# Sequence variants of a minibinder for a HicB-like antitoxin

The target is the HicB-like antitoxin of toxin-antitoxin system domain-containing protein from Bacteroidales.

Target sequence: MGTISIIIERADDGTYGAYAENVPGIYGMGRTAAEVKQSIRDAIDTVKESLDTPPPAVLLGDYELAFHYATAEIYS

Starting binder sequence: GIVRYKVTRPVTPEILDEILEELERFIEEVVRASGSAPVTIVFDLPVSDEITDEDLDRIMRSLMRWFRRSPKLRLVLVTRRR

Here is the predicted structure of the unmutated complex.
């Protein structure tokens, strides 16, 4: 059982990108926080539904998603 | 709707620019065909061990440019080492 750590980054234009920190190859983007989280779920579903590549072991058992927002400085 | 695009040959640094153009053409085609309707494209890219984190960043930045230009577009990227 494991935790998939998702890093969400907000760009200067207000859009969001996200990636799984500890599971390579999972990326998403969205115009709201909710949208980018759904994008990540869609990416995970794609990996799990692949018929020609087995999913990473962490996805085969119980796991949970932990979303972490990378803080963007207002002045940066 | 969701449209899936799976690249069948492994992406290597040698063909990365060609792959990016291929993805961009596909995005343009889907956006044109969908008009104003929302659409999600899921890209599934096998990447060789030679693809660096910087190369992955290039892929994401290219996709983000299209995502930002097309308000009804959502993009999802899945990569796998091959």
């Amino acid at each position: 059982m494991g935790t998939i750590s998702i890093i969400i980054e907000r760009a200067d234009d207000g859009t969001y990108g996200a990636y799984a920190e500890n599971v390579p190859g999972i990326y998403g983007m969205g115009r709201t926080a909710a949208e980018v989280k759904q994008s990540i779920r869609d990416a995970i579903d794609t990996v799990k539904e692949s018929l020609d590549t087995p999913p990473p072991a962490v996805l085969l058992g119980d796991y949970e998603l932990a979303f972490h927002y990378a803080t963007a400085e207002i002045y940066s | 709707g969701i449209v899936r695009y799976k690249v069948t040959r492994p992406v290597t640094p040698e063909i990365l620019d060609e792959i990016l153009e291929e993805l961009e053409r596909f995005i343009e085609e889907v956006v044109r065909a969908s008009g104003s309707a929302p659409v999600t494209i899921v890209f599934d890219l096998p990447v060789s061990d030679e693809i660096t984190d910087e190369d992955l960043d290039r892929i994401m930045r290219s996709l983000m440019r299209w995502f930002r230009r097309s308000p009804k577009l959502r993009l999802v990227l899945v990569t796998r080492r091959r």

All structures and binding effects here are computed predictions, not experimental measurements.

## Design 1

What is the net effect on binding of changing V to A at position 76, in the binder's third strand?

Prediction: A net gain. V76 rests against the target's helical residues S39, D42 and A43, while alanine touches only S39 and A43. Binder I2 and V42 now reach target D42, and binder R4 reaches target T46, suggesting that a smaller side chain allows a closer fit. This becomes the parent sequence.

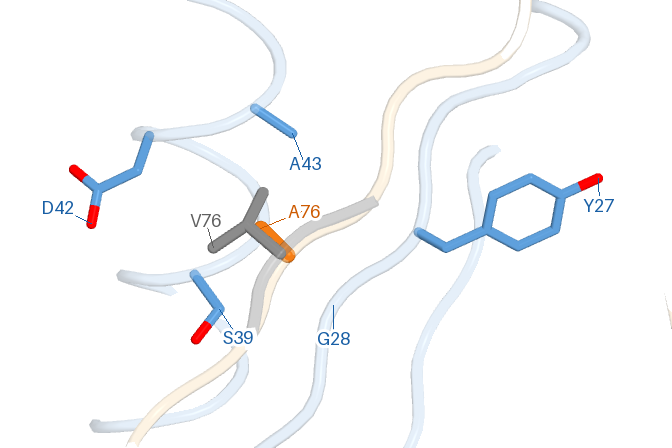
V to A at position 76, with the old side chain gray, the new one orange and target residues, including S39, D42 and A43, blue. Here and below, any dashes link polar atoms that lie close in one sampled model; the text follows the consensus of the predictions, so the two can differ.

## Design 2

Do V to I at position 42 and V to D at position 78 weaken binding?

Prediction: Yes, greatly. In the parent sequence, V42 on the second strand touches target D42 and T46, and V78 on the third touches target A43 and V47. The variant has no reliable bound structure. Burying a charge at 78 is a plausible cause, though the mutations are not separated.

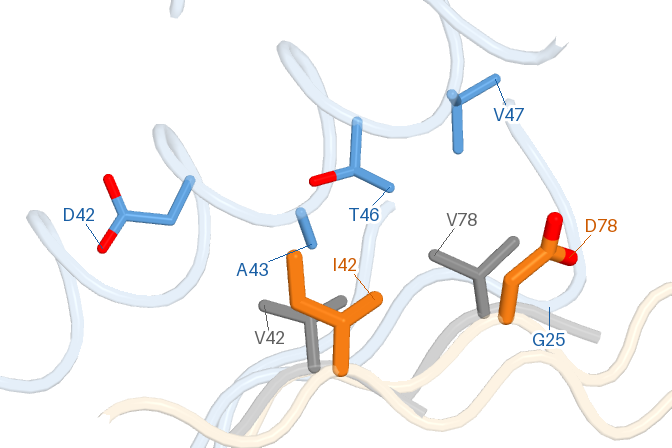
V to I at position 42 and V to D at position 78, with target D42, A43, T46 and V47.

## Design 3

Would I to V at position 2 and L to H at position 75 hurt binding?

Prediction: Yes, they should hurt badly. The shorter valine, on the first strand, nearly loses touch with target D42. H75 keeps leucine's packing and backbone hydrogen bond with target M29, so the contacts explain little. A polar ring may suit methionine less well.

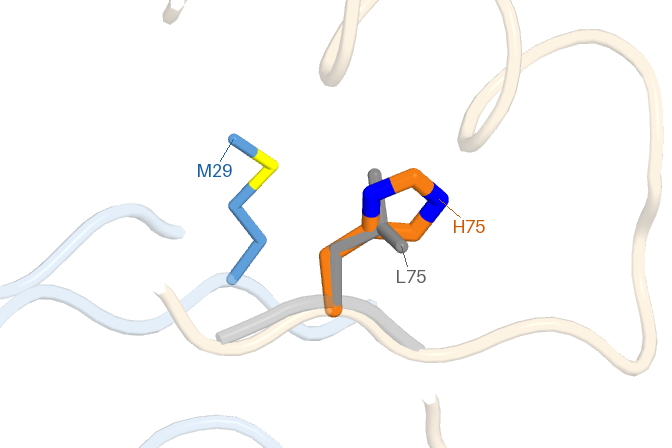
L to H at position 75, with target M29.

## Design 4

What is the net effect of R to T at position 74 and A to L at position 76?

Prediction: A large loss in binding. R74 lies against target E35, whereas threonine only grazes target M29 and S39. L76 meets target D42 and A43, and the contacts gained in design 1 disappear. Its bulk may hold the target helix away, although threonine could also contribute.

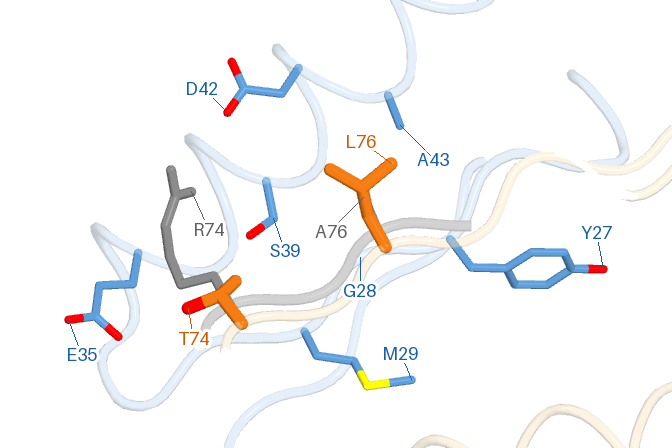
R to T at position 74 and A to L at position 76, with target E35, S39, D42 and A43.

## Design 5

Do R to S at position 74 and A to S at position 76 weaken binding?

Prediction: No, they strengthen it. S76 still touches target A43 and now hydrogen-bonds to the backbone and side chain of target S39, which also bonds to the backbone of binder L75. These gains may outweigh the losses: binder position 74 leaves target E35, binder I2 slips from target D42, and L75 loses its backbone bond to target M29. Neither serine can be credited alone, and both enter the parent sequence.

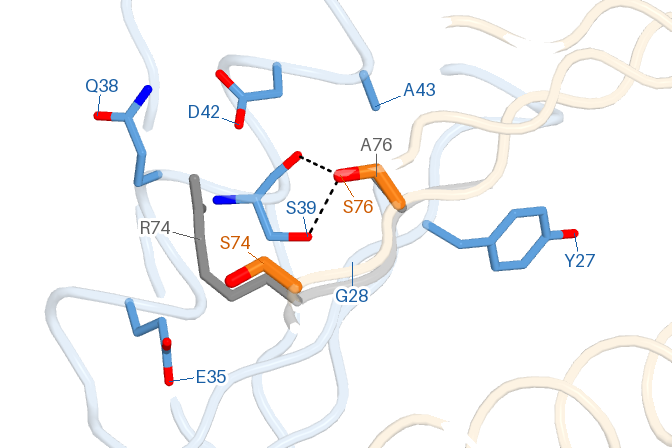
R to S at position 74 and A to S at position 76, with target E35, S39 and A43.

## Design 6

Would T to R at position 8, in a binder loop, hurt binding?

Prediction: No, there is likely no real effect. Neither residue makes lasting contact with the target, so the added charge seems to have no partner. The parent sequence keeps threonine.

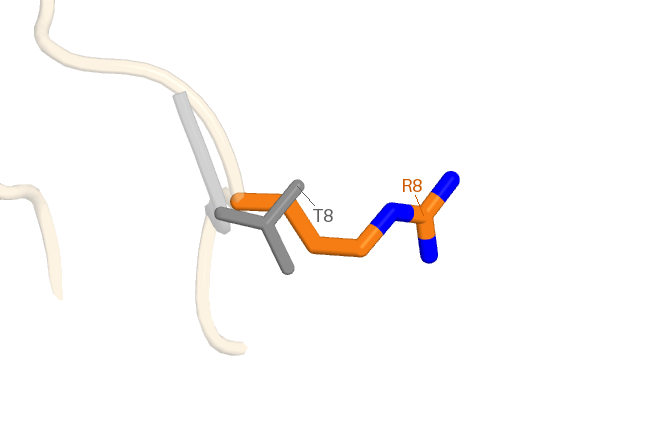
T to R at position 8, with no target residue near enough to draw.

## Design 7

What is the net effect of F to V at position 67 and R to F at position 80?

Prediction: A large loss in binding. F67, on the second helix, covers target T15, M29, G30 and R31, but valine reaches only M29 and G30. Backbone hydrogen bonds from binder positions 67, 70 and 71 to target R31 vanish. F80 trades arginine's contacts with target S50 and T53 for packing against G25, I26, V47 and P56. Losing the ring at 67 may loosen the grip around R31, but either mutation could be responsible.

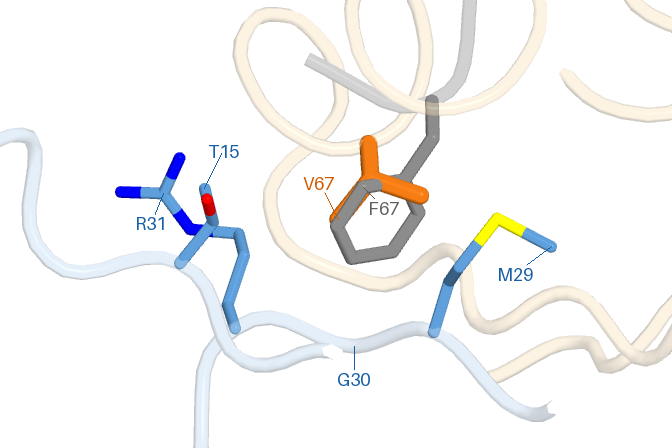
F to V at position 67, with target T15, M29, G30 and R31.

## Design 8

Do K to R at position 6 and S to N at position 76 weaken binding?

Prediction: Yes, severely. In the parent sequence, K6 on the first strand forms a salt bridge with target D52, and S76 bonds to target S39. The variant cannot be placed on the target with confidence. Since arginine preserves the charge, crowding by asparagine is the likelier, though unproven, explanation.

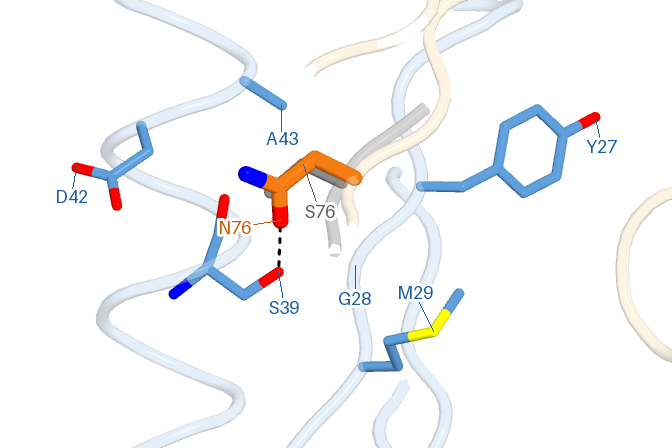
S to N at position 76, with target S39, D42 and A43.

## Design 9

Would T to L at position 79, in the third strand, hurt how the binder sticks?

Prediction: Yes, it is expected to hurt. Leucine keeps the backbone hydrogen bond with target G25 and adds contact with target Y27. Binder L63 and L75 also gain interactions with target M29, so the contacts do not explain the loss. Threonine's branched shape may better support the strand.

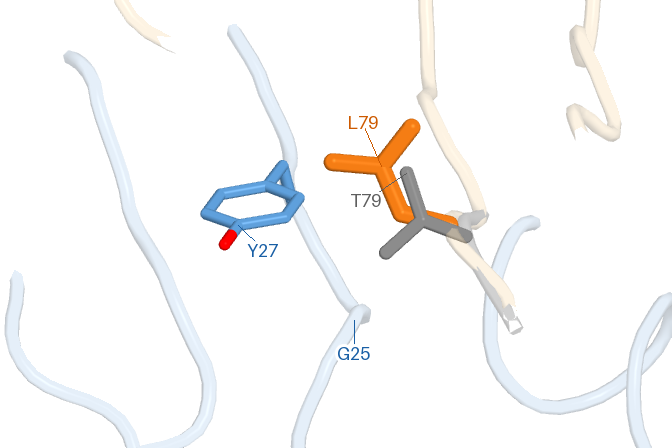
T to L at position 79, with target G25 and Y27.

## Design 10

What is the net effect of S to D at position 76 and V to L at position 78?

Prediction: A large loss in binding. S76 and V78 face the target helix from S39 to V47, and replacing them leaves no dependable model of the complex. Both side chains grow, and aspartate may also be repelled by target D42.

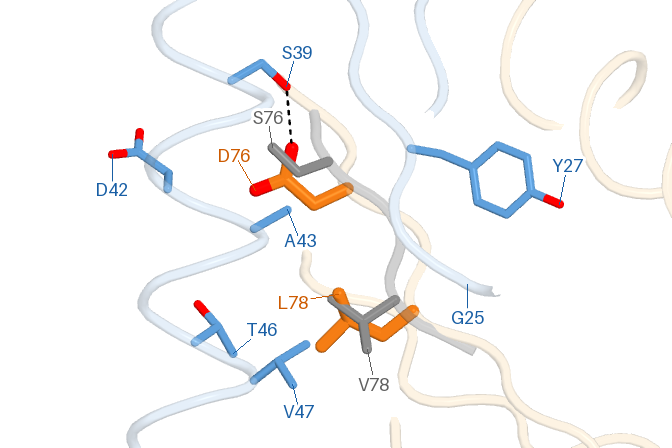
S to D at position 76 and V to L at position 78, with target S39, D42, A43, T46 and V47.

## Design 11

Does L to Q at position 73, in the third strand, weaken binding?

Prediction: Yes, greatly. The L73 backbone hydrogen-bonds to target R31, which glutamine hardly reaches. Binder L75 and S76 each lose a bond to target S39, and binder R4 leaves target T46. Leucine's hydrophobic side chain may help hold the strand in position.

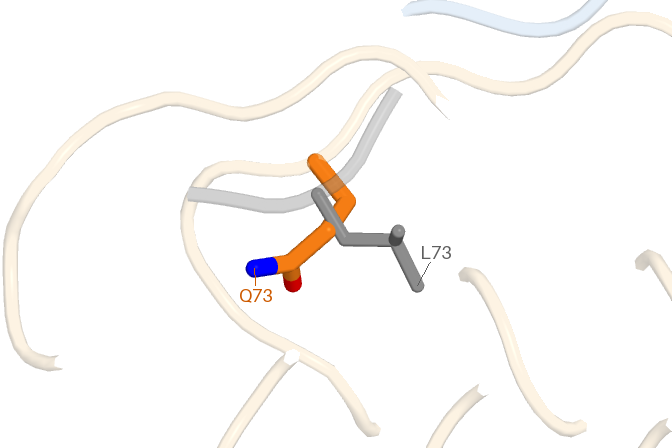
L to Q at position 73, with no target residue close enough to show.

## Design 12

Would T to N at position 79 hurt binding?

Prediction: Yes, it should hurt. Asparagine keeps the backbone bond to target G25 and adds contact with target Y27. Binder R4 loses target T46, but contacts appear elsewhere, including binder D44 with that same T46, so the cause is unclear. Both leucine and asparagine lack threonine's branch next to the backbone, a feature that favors strands.

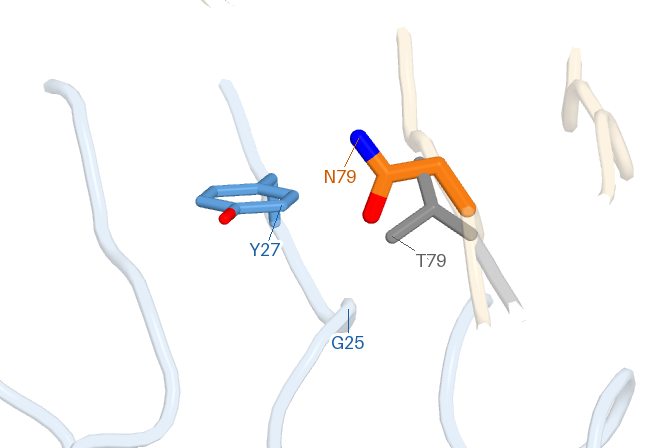
T to N at position 79, with target G25 and Y27.

## Design 13

What is the net effect of V to L at position 78 on its own?

Prediction: A large loss in binding. Leucine retains valine's contacts with target A43, T46 and V47 and adds I26, but binder L75 and S76 each lose a bond to target S39. The longer side chain may shift the strand. This mutation could therefore account for much of the loss in design 10.

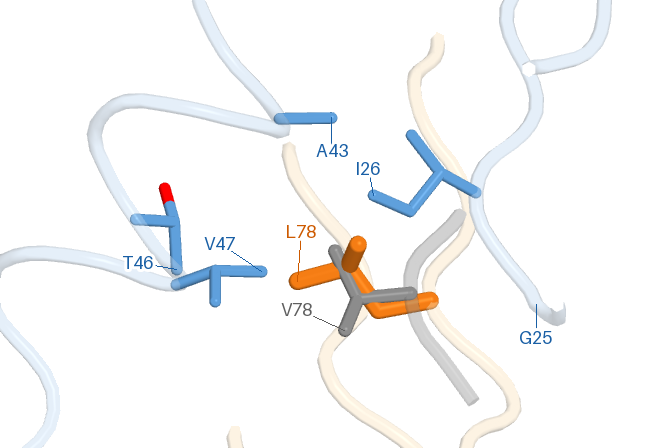
V to L at position 78, with target I26, A43, T46 and V47.

## Design 14

Does L to G at position 77 weaken binding?

Prediction: Yes, sharply. L77 lies against target Y27 and pairs with its backbone, whereas the glycine variant has no convincing bound arrangement. Glycine removes the side chain and probably makes the third strand too flexible.

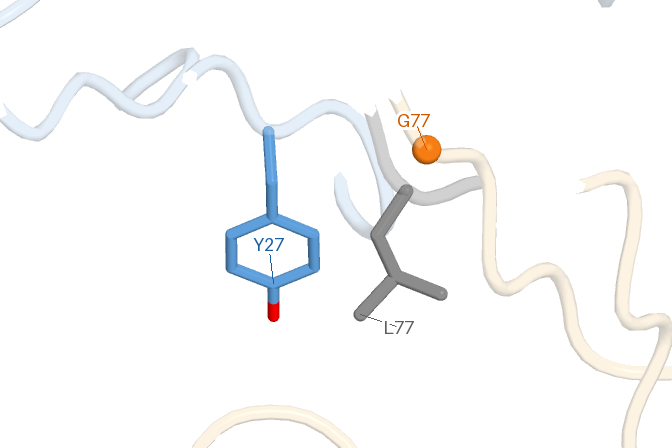
L to G at position 77, with target Y27.

## Design 15

Would A to P at position 37 and R to K at position 80 hurt binding?

Prediction: No, they likely make little difference. Binder position 37, in a loop, has no stable target contact either way. Lysine loses arginine's hydrogen bond to target S50 but still touches T53, suggesting that the bond is dispensable. Neither mutation is kept.

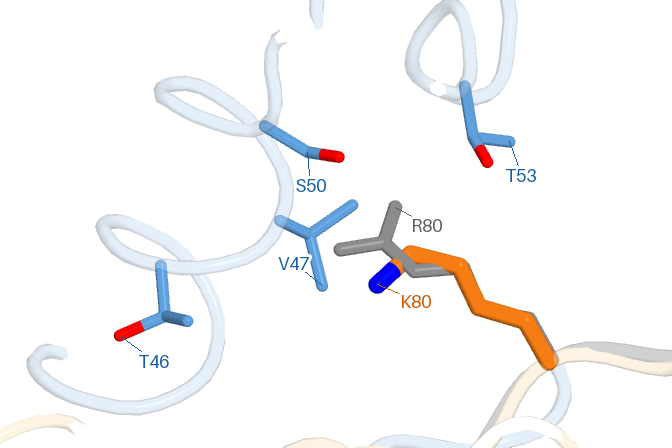
R to K at position 80, with target S50 and T53.

## Design 16

What is the net effect of L to W at position 75 and T to D at position 79?

Prediction: A large loss in binding. In the parent sequence, L75 contacts target M29 and S39, and T79 pairs with target G25. The variant yields no trustworthy complex. Tryptophan may be too bulky, aspartate may destabilize the strand, or both.

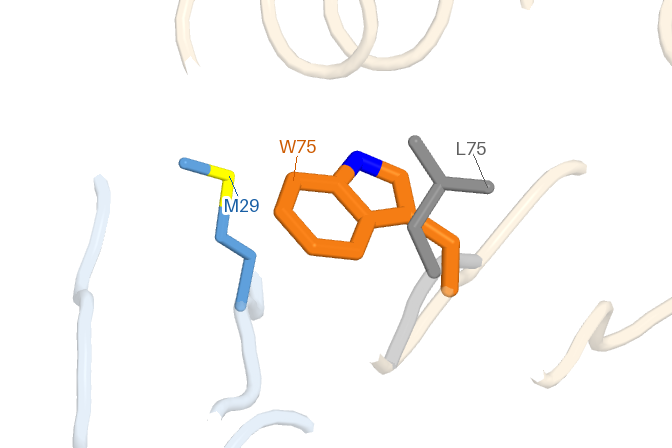
L to W at position 75, with target M29.

## Design 17

Do I to H at position 2 and R to Q at position 82 weaken binding?

Prediction: No, they strengthen it. Histidine, like isoleucine, only brushes target D42, and the binder's terminal residue 82 has no lasting target contact before or after. The contacts do not explain the gain. Both mutations are kept.

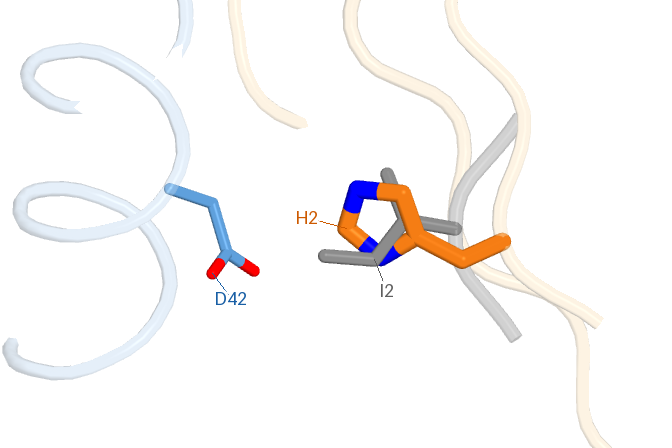
I to H at position 2, with target D42.

## What does this target want from a binder?

Design 17 is the best overall, with predicted binding far better than that of the starting sequence. It carries H2, S74, S76 and Q82.

Final binder sequence: GHVRYKVTRPVTPEILDEILEELERFIEEVVRASGSAPVTIVFDLPVSDEITDEDLDRIMRSLMRWFRRSPKLSLSLVTRRQ

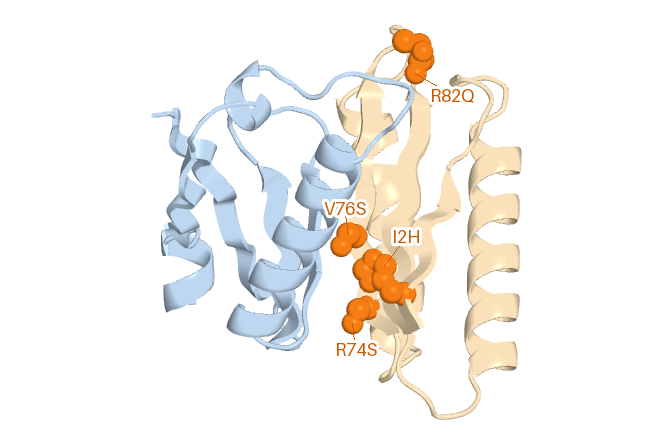
The final complex, with the target pale blue, the binder pale orange and side chains that differ from the start as orange spheres.

The predictions favor a binder strand whose backbone pairs with target Y27 and G25 through positions 77 and 79. Along it, they favor leucine at 73, 75 and 77, and threonine over leucine or asparagine at 79. Facing the target helix, they favor compact, hydrophobic valine at 78 and a very small residue at 76, either alanine or a serine that can bond to target S39.

The best model also places the binder's aromatic F67 against target T15 and M29 to R31, hydrophobic M60 and M64 against target M29, and R80 against target T53, where lysine appears tolerated. Binder R4, K6 and R68 form salt bridges with target E49, D52 and D13, respectively, though no design isolates their value.

The predictions disfavor added bulk or negative charge at binder positions 76 and 78, glutamine at 73 and glycine at 77. Designs with histidine or tryptophan at 75, or valine at 67, also fare poorly. Several of these warnings rest on paired mutations, and extra contacts alone do not ensure better predicted binding.